Side-chain replacements in an antibody Fv against a bacterial pleckstrin homology domain protein

The starting design was an antibody Fv modelled against a pleckstrin homology domain-containing protein from unclassified Candidatus Epulonipiscium, possibly a single domain of it. All structures and binding effects described here were computed, not measured. Residues are numbered sequentially along each chain.

Target: MFGLFGNNDGVFLSRGDFKNAEVDNYISYEDGEFVCFLIKSPDEEHCFTNKGYYRLKGTDLDRYEFNRHKLEDVEFELAGRFDGDVEVKFIIGGDKINVDINKAQSEQAKDLYKILYKLSSVQNFEEDDYSDVFEQFLDN

Starting design: VH: EVQLQQSGAELARPGASVKLSCKASGYTFTSFSMQWVKQRPGQGLEWIGAIYPSSGNARYIQNFKGKATLTADKSSSTAYMQLSSLASEDSAVYYCARIVALISSYSRDYWGQGTSVTVSS VL: DIVMTQSPASLSMAIGEKVTIRCITSTDSLFNVNWYQQKPGEPPKLLISESGKLQPGVPSRFSSSGYGTDFVFTIENMLSEDVADYYCLQKLLWLGTFGGGTKLEIK

The predicted pose of the binder on its target:
Amino acid sequence: MFGLFGNNDGVFLSRGDFKNAEVDNYISYEDGEFVCFLIKSPDEEHCFTNKGYYRLKGTDLDRYEFNRHKLEDVEFELAGRFDGDVEVKFIIGGDKINVDINKAQSEQAKDLYKILYKLSSVQNFEEDDYSDVFEQFLDN
Amino acid sequence: EVQLQQSGAELARPGASVKLSCKASGYTFTSFSMQWVKQRPGQGLEWIGAIYPSSGNARYIQNFKGKATLTADKSSSTAYMQLSSLASEDSAVYYCARIVALISSYSRDYWGQGTSVTVSS
Amino acid sequence: DIVMTQSPASLSMAIGEKVTIRCITSTDSLFNVNWYQQKPGEPPKLLISESGKLQPGVPSRFSSSGYGTDFVFTIENMLSEDVADYYCLQKLLWLGTFGGGTKLEIK
Repeated sequence: MFGLFGNNDGVFLSRGDFKNAEVDNYISYEDGEFVCFLIKSPDEEHCFTNKGYYRLKGTDLDRYEFNRHKLEDVEFELAGRFDGDVEVKFIIGGDKINVDINKAQSEQAKDLYKILYKLSSVQNFEEDDYSDVFEQFLDN
Repeated sequence: EVQLQQSGAELARPGASVKLSCKASGYTFTSFSMQWVKQRPGQGLEWIGAIYPSSGNARYIQNFKGKATLTADKSSSTAYMQLSSLASEDSAVYYCARIVALISSYSRDYWGQGTSVTVSS
Repeated sequence: DIVMTQSPASLSMAIGEKVTIRCITSTDSLFNVNWYQQKPGEPPKLLISESGKLQPGVPSRFSSSGYGTDFVFTIENMLSEDVADYYCLQKLLWLGTFGGGTKLEIK
């Protein structure tokens, strides 16, 4: 059974563990940039900051900026009737992204989905628009 | 603890201007937007707009463009709202608030105590 | 522009009864709304956030539900201390829209 060979579901890392992700070693953060979500999967890592989205596959880092790359078609899905994972899907800069997340962390997946959905509703982002979305992460 | 302390009651004549203040403490003033809300006597809550202390930019709902001017002073952690060309319908309580989208349990709402503005001839 | 319609505008309830307040937004949203209680001479108090979570110190008799454009606020077993005005708020980025409010009184 393929389930016995592993699980491709991503796991959200806690804030204290962000520096332990491989993707953190590849990112040169901008001044004022901070990590909001970091998801570690067997094959790739996904990092969302207040400025953009990074995807690491092996040693290949893709970077998208919310103010330069259109974010659209944000979806939240429960996959399958019996396997219990959840998916957050979106298009950024024309590229289709699918983040598979363990169902045990569906609440964190919904938080990510809501953030991306709010971001997708804004054309031509400005600094203040980012503040409106990301200031909630500054109260913890 | 986070506090928003608003200036005292204002009595003004029609056509005058008033400037209300909202002093923030207990958090990094430049890290959050601040909202302003109007409430006429016996009426509901009405959204005015928001100020972004970091950039100094403000945004207004259409009904308040030209009526309200929002500013912020980073050095004193104080936000201001000036109301111009006062008329009787501007008689209200005005609140400053820090209203954050609460996707999780990480953030909270904070409101000033309100400033009463009375416009009388 | 978002239009928020809140009903009823006023409501008289007996102690122990269930209170239901409804807000309908003109914009389909995947998010809930914020619910506020306001007593005379006081600023609004957030009871239930967009996350659906009760704020600290808010009794469990308060709850909310909703999806899309239709949102419901409920008080189970009304108490005299629940006499207040109630408002919903939907906030999208900098832009907020309050419902018209509901005045809750004891019958």

The Fv sat on the target's largely helical C-terminal region. The heavy chain mainly met an acidic stretch including target E135 and D139, while the light chain lay against target Y117, K118, V122 and D132. Each trial was compared with the reference, the best design up to that point.

Trial 1. Heavy-chain S33R replaced a CDR-H1 serine that hydrogen-bonded to target E135 through backbone and side chain. The predicted result was far worse than the reference. No reliable pose emerged; despite its complementary charge, arginine was probably too large for the site.

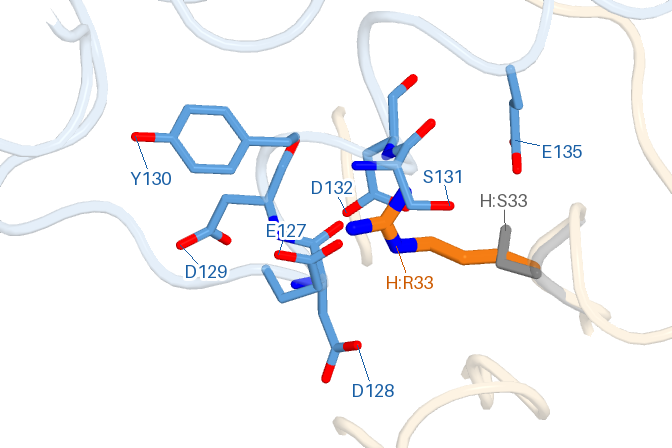
Heavy-chain S33R overlaid on the reference pose near target D132 and E135, with the old side chain gray, the new one orange and target residues blue. Here and below, any dashes link polar atoms that lie close in one sampled model; the text follows the consensus of the predictions, so the two can differ.

Trial 2. Light-chain E50K reversed a CDR-L2 charge that formed a salt bridge with target K118. The variant was expected to bind far less tightly than the reference. Its placement was uncertain, plausibly because two lysines would repel each other.

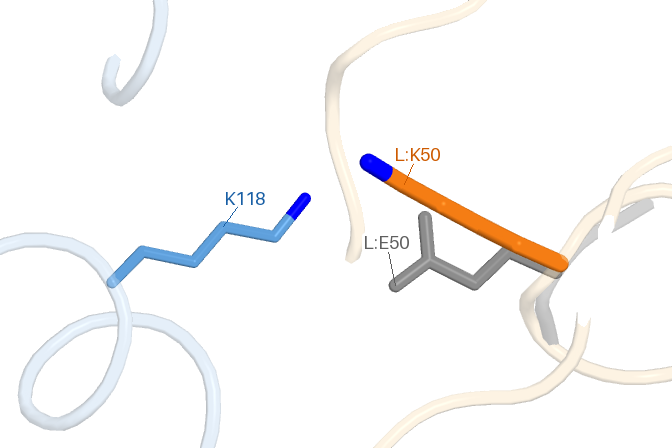
Light-chain E50K overlaid on the reference pose beside target K118.

Trial 3. Heavy-chain F32R/I103R was combined with light-chain E50Q/L93M. The old residues contacted, respectively, target E135 and D139, K114, K118, and V122. Modelled binding was much poorer than that of the reference, with no dependable pose. Arginine near K114 or the removal of the salt bridge could have contributed, but neither was isolated.

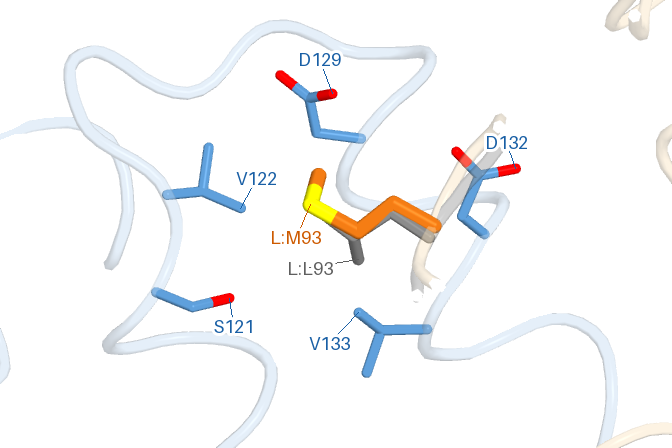
Light-chain L93M overlaid on the reference pose near target V122, D132 and V133.

Trial 4. Heavy-chain F32L/I99L/I103G was combined with light-chain L93K. Heavy-chain F32 had rested on target E135 and D139, I99 had grazed E135, and I103 had met K114; light-chain L93 had lain against target V122. Predicted affinity declined sharply, and the Fv could not be placed with confidence. Lost nonpolar packing was a possible cause.

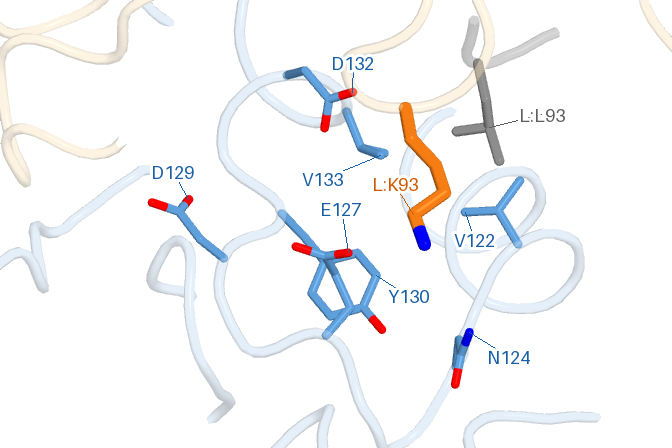
Light-chain L93K near target V122, D129 and D132.

Trial 5. Light-chain V33P changed a CDR-L1 residue with no persistent target contact. The variant was computed to be roughly equivalent to the reference and was not kept. Proline made no steady contact either, and the loop apparently tolerated its rigidity.

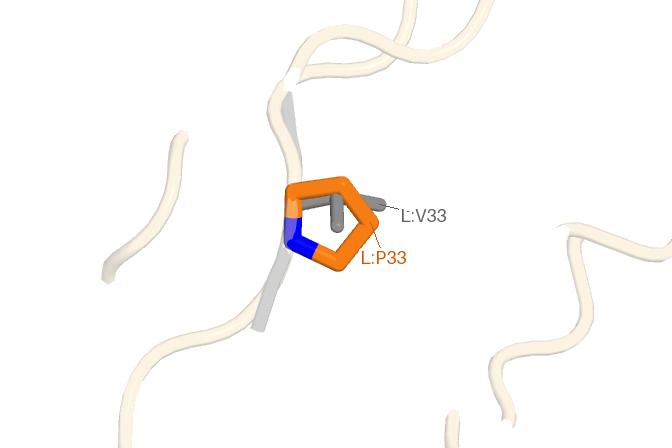
Light-chain V33P, with the earlier Fv overlaid on the new pose and no target residue close enough to draw.

Trial 6. Heavy-chain Y52E replaced a CDR-H2 tyrosine that lay against target S131. The variant was predicted to bind far less tightly than the reference and had no reliable pose. Removing the ring and placing a carboxylate near target E127, D128 and D132 probably both hurt.

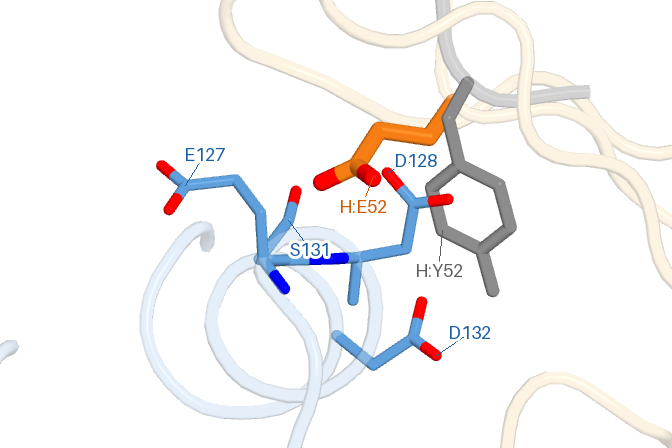
Heavy-chain Y52E overlaid on the reference pose near target D128, S131 and D132.

Trial 7. Heavy-chain L102F changed a CDR-H3 leucine that lacked a steady target contact. Modelled binding was better, and the variant became the reference. The ring packed against target Q136, probably reaching a surface that leucine could not. Heavy-chain S54 and the S104 backbone gained hydrogen bonds to target E127 and D111, respectively, and heavy-chain R59 paired with target D132. Heavy-chain I103 left target K114, light-chain L30 left target Y117, and light-chain E50 lost its salt bridge, so the benefit may have reflected a broader resettling.

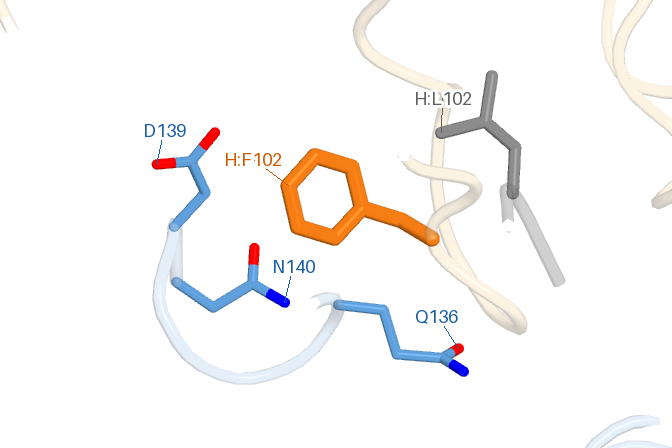
Heavy-chain L102F near target Q136, D139 and N140.

Trial 8. Light-chain W94R replaced a CDR-L3 tryptophan that now only brushed target D132. Predicted affinity fell below that of the reference. Arginine formed salt bridges with target E126 and D129 and a backbone hydrogen bond to D132. However, heavy-chain R59 switched from target D132 to E126, and heavy-chain S54 and F102 lost their contacts with target E127 and Q136. Although heavy-chain S104 engaged Q136, the gains apparently did not repay the losses.

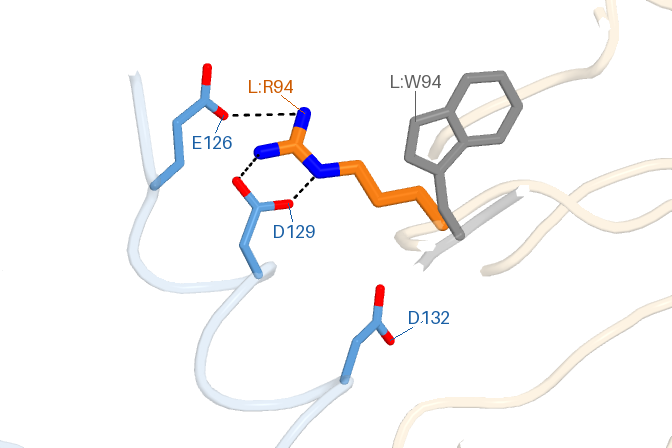
Light-chain W94R near target E126, D129 and D132.

Trial 9. Heavy-chain F102M was combined with light-chain D28L/F31Y/L93Q. Heavy-chain F102 had packed against target Q136. Light-chain D28 had grazed target Y117, F31 had covered K114, Y117 and K118, and L93 had met K118, V122 and D132. The computed outcome was far worse than the reference, without a trustworthy pose. Several packing residues changed together, so none could be singled out.

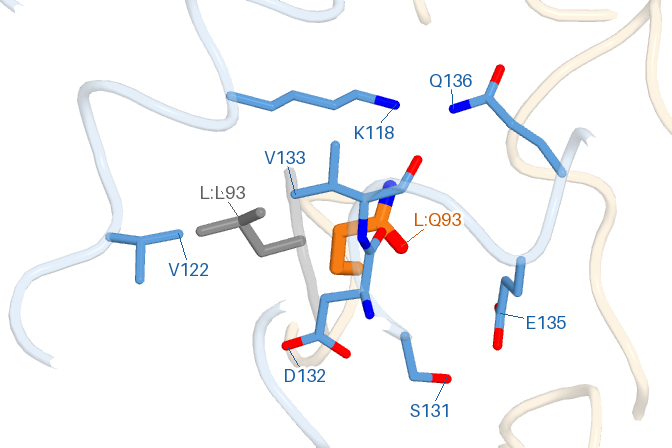
Light-chain L93Q overlaid on the reference pose near target K118, V122 and D132.

Trial 10. Heavy-chain S31V/F32G/I103P/S104D altered CDR-H1 and CDR-H3. S31 had brushed target S131, E135 and L138, and F32 had covered E135, L138 and D139. I103 had packed against target D111, I115, Q136 and F137, with a backbone hydrogen bond to Q136, and the S104 backbone had bonded to D111. The variant was expected to bind more tightly and became the reference. Heavy-chain V31 packed against target L138 and P103 against D111 and Q136, whereas G32 only grazed S131 and D104 made no steady contact. Light-chain K91 gained a salt bridge to target E135, and light-chain L93 reached target V133. Heavy-chain S33 lost its bonds to target E135, and V100 left Q136. A nonpolar partner for L138 and a stiffer CDR-H3 may have helped, but no replacement was tested alone.

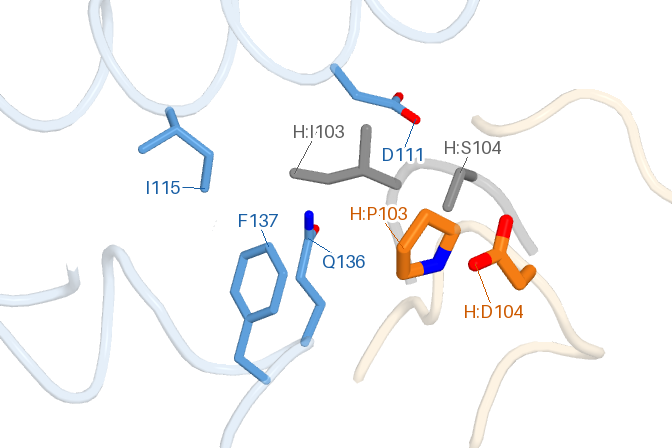
Heavy-chain I103P/S104D near target D111, I115, Q136 and F137.

Trial 11. Heavy-chain R98W/P103F was combined with light-chain E50D/L93V. Heavy-chain R98 had formed a salt bridge with target D139, and P103 had contacted D111 and Q136. Light-chain E50 had grazed target K114, and L93 had met K118, D132 and V133. Modelled binding was far poorer than that of the reference, and no pose was dependable. The removed salt bridge and two added rings were plausible but inseparable causes.

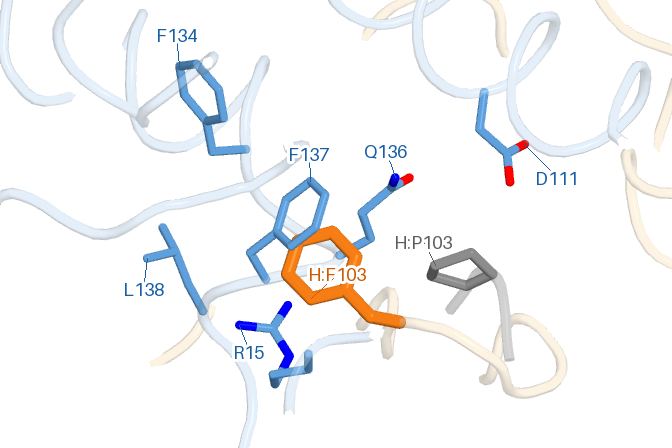
Heavy-chain P103F overlaid on the reference pose near target D111, Q136 and F137.

Trial 12. Heavy-chain A101I enlarged a CDR-H3 residue at the fringe of target Q136. Predicted affinity was essentially unchanged, and the reference was retained. Isoleucine only skimmed target E135 and Q136, while heavy-chain F102 lost contact with target D139. The extra bulk apparently added little useful packing.

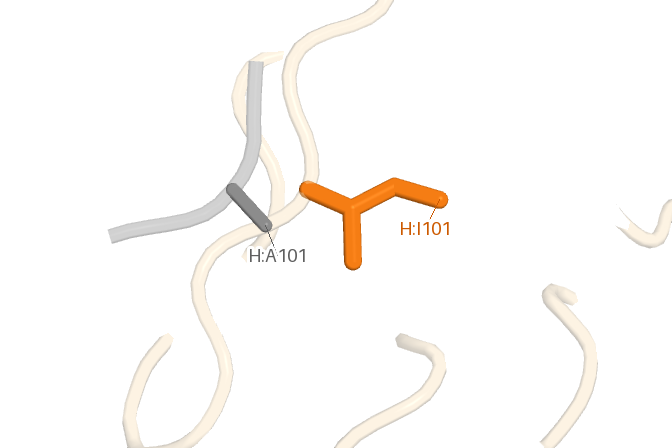
Heavy-chain A101I, with no target residue close enough to draw.

Trial 13. Light-chain N32S shortened a CDR-L1 residue without a persistent target contact. The predicted result was worse than the reference. Serine made no steady contact either, yet the pose shifted. Heavy-chain V31 met target F34, and the heavy-chain G32 and S33 backbones bonded to target S131 and D132, while heavy-chain Y52, S55 and N57 all lost target D128. The contacts did not explain the shift; asparagine may have supported the loop's shape.

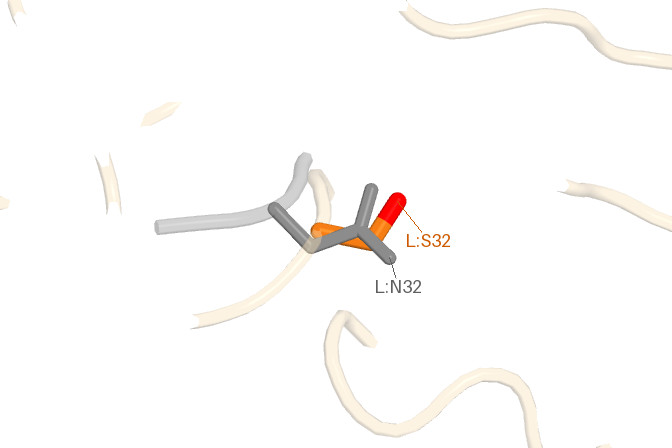
Light-chain N32S, with the earlier Fv overlaid on the new pose and no target residue close enough to draw.

Trial 14. Light-chain W94R was tested on the current reference, where the tryptophan still only brushed target D132. The variant was expected to bind far less tightly. Arginine again paired with target E126 and D129, and the pose moved. Heavy-chain R59 gained salt bridges to target E126 and D128, but heavy-chain F102 and P103 left target Q136, and F102 also left D139. As in trial 8, new charge pairs seemed to come at the expense of CDR-H3 ring packing.

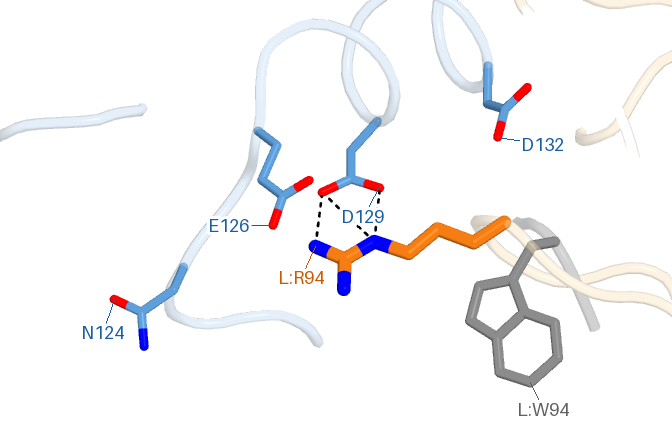
Light-chain W94R near target N124, E126, D129 and D132.

Trial 15. Heavy-chain V31F was combined with light-chain F31Y/K91Y/L93Y. Heavy-chain V31 had rested on target L138. Light-chain F31 had covered target K114, Y117 and K118, K91 had paired with E135, and L93 had met K118, D132 and V133. Modelled binding was much weaker than that of the reference, with no credible pose. Crowding or the removed salt bridge may have been responsible.

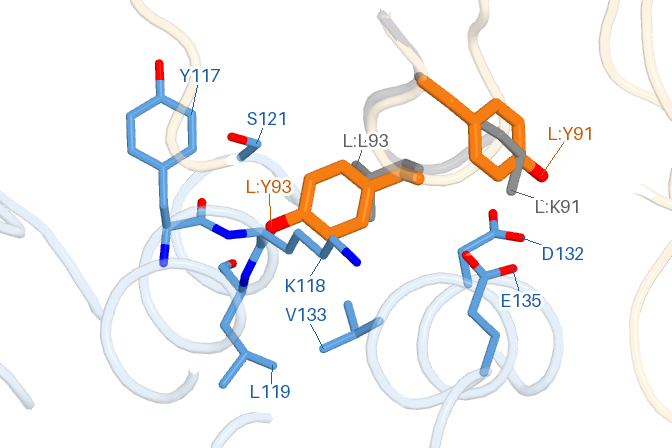
Light-chain K91Y/L93Y overlaid on the reference pose near target K118, D132 and E135.

Trial 16. Light-chain L93S replaced the CDR-L3 leucine lying against target K118, D132 and V133. Predicted affinity dropped far below that of the reference. The Fv adopted a different pose, with serine against target E75 and hydrogen-bonded to the F76 backbone. Leucine's shape and nonpolar surface probably anchored the original placement, consistent with the poor results of every combination that replaced it.

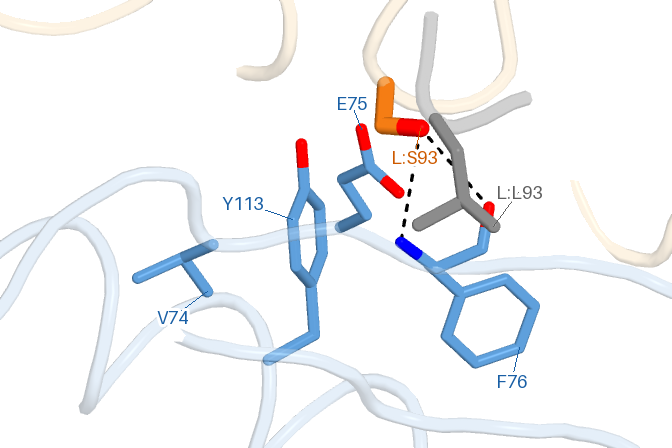
Light-chain L93S near target E75, F76 and Y113, with the earlier Fv overlaid on the new pose.

The best design was that of trial 10, carrying heavy-chain S31V/F32G/L102F/I103P/S104D and an unchanged light chain. It was predicted to bind far better than the starting design, with moderate confidence in the interface.

Final design: VH: EVQLQQSGAELARPGASVKLSCKASGYTFTVGSMQWVKQRPGQGLEWIGAIYPSSGNARYIQNFKGKATLTADKSSSTAYMQLSSLASEDSAVYYCARIVAFPDSYSRDYWGQGTSVTVSS VL: DIVMTQSPASLSMAIGEKVTIRCITSTDSLFNVNWYQQKPGEPPKLLISESGKLQPGVPSRFSSSGYGTDFVFTIENMLSEDVADYYCLQKLLWLGTFGGGTKLEIK

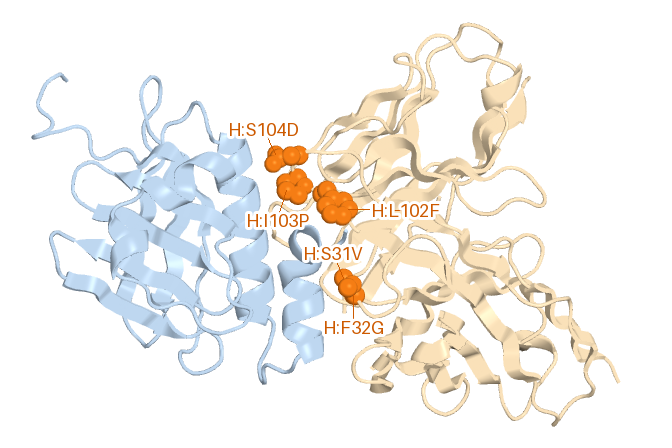
The final complex, with the target pale blue, the Fv pale orange and side chains differing from the start as orange spheres.

The predictions favored nonpolar packing along the target's helices. Single replacements supported leucine at light-chain 93, against target K118, D132 and V133; phenylalanine at heavy-chain 102, against target Q136 and D139; and tyrosine at heavy-chain 52, against target D128 and D132. Heavy-chain V31 on target L138, heavy-chain P103 on target D111 and Q136, and light-chain F31 on target K114, Y117 and K118 also contributed contacts, but were only varied in combinations.

The acidic surface was met by basic and small polar side chains. Heavy-chain R59 and R98 paired with target D129 and D139, light-chain K91 paired with target E135, and heavy-chain S54, S55 and N57 hydrogen-bonded to target E127 or D128. Added positive charge was nevertheless no general remedy: the predictions disfavored arginine at heavy-chain 33 and light-chain 94, and lysine at light-chain 50. They also disfavored glutamate at heavy-chain 52 and serine at light-chain 32 or 93. Overall, they favored filling out existing packing while preserving the pose.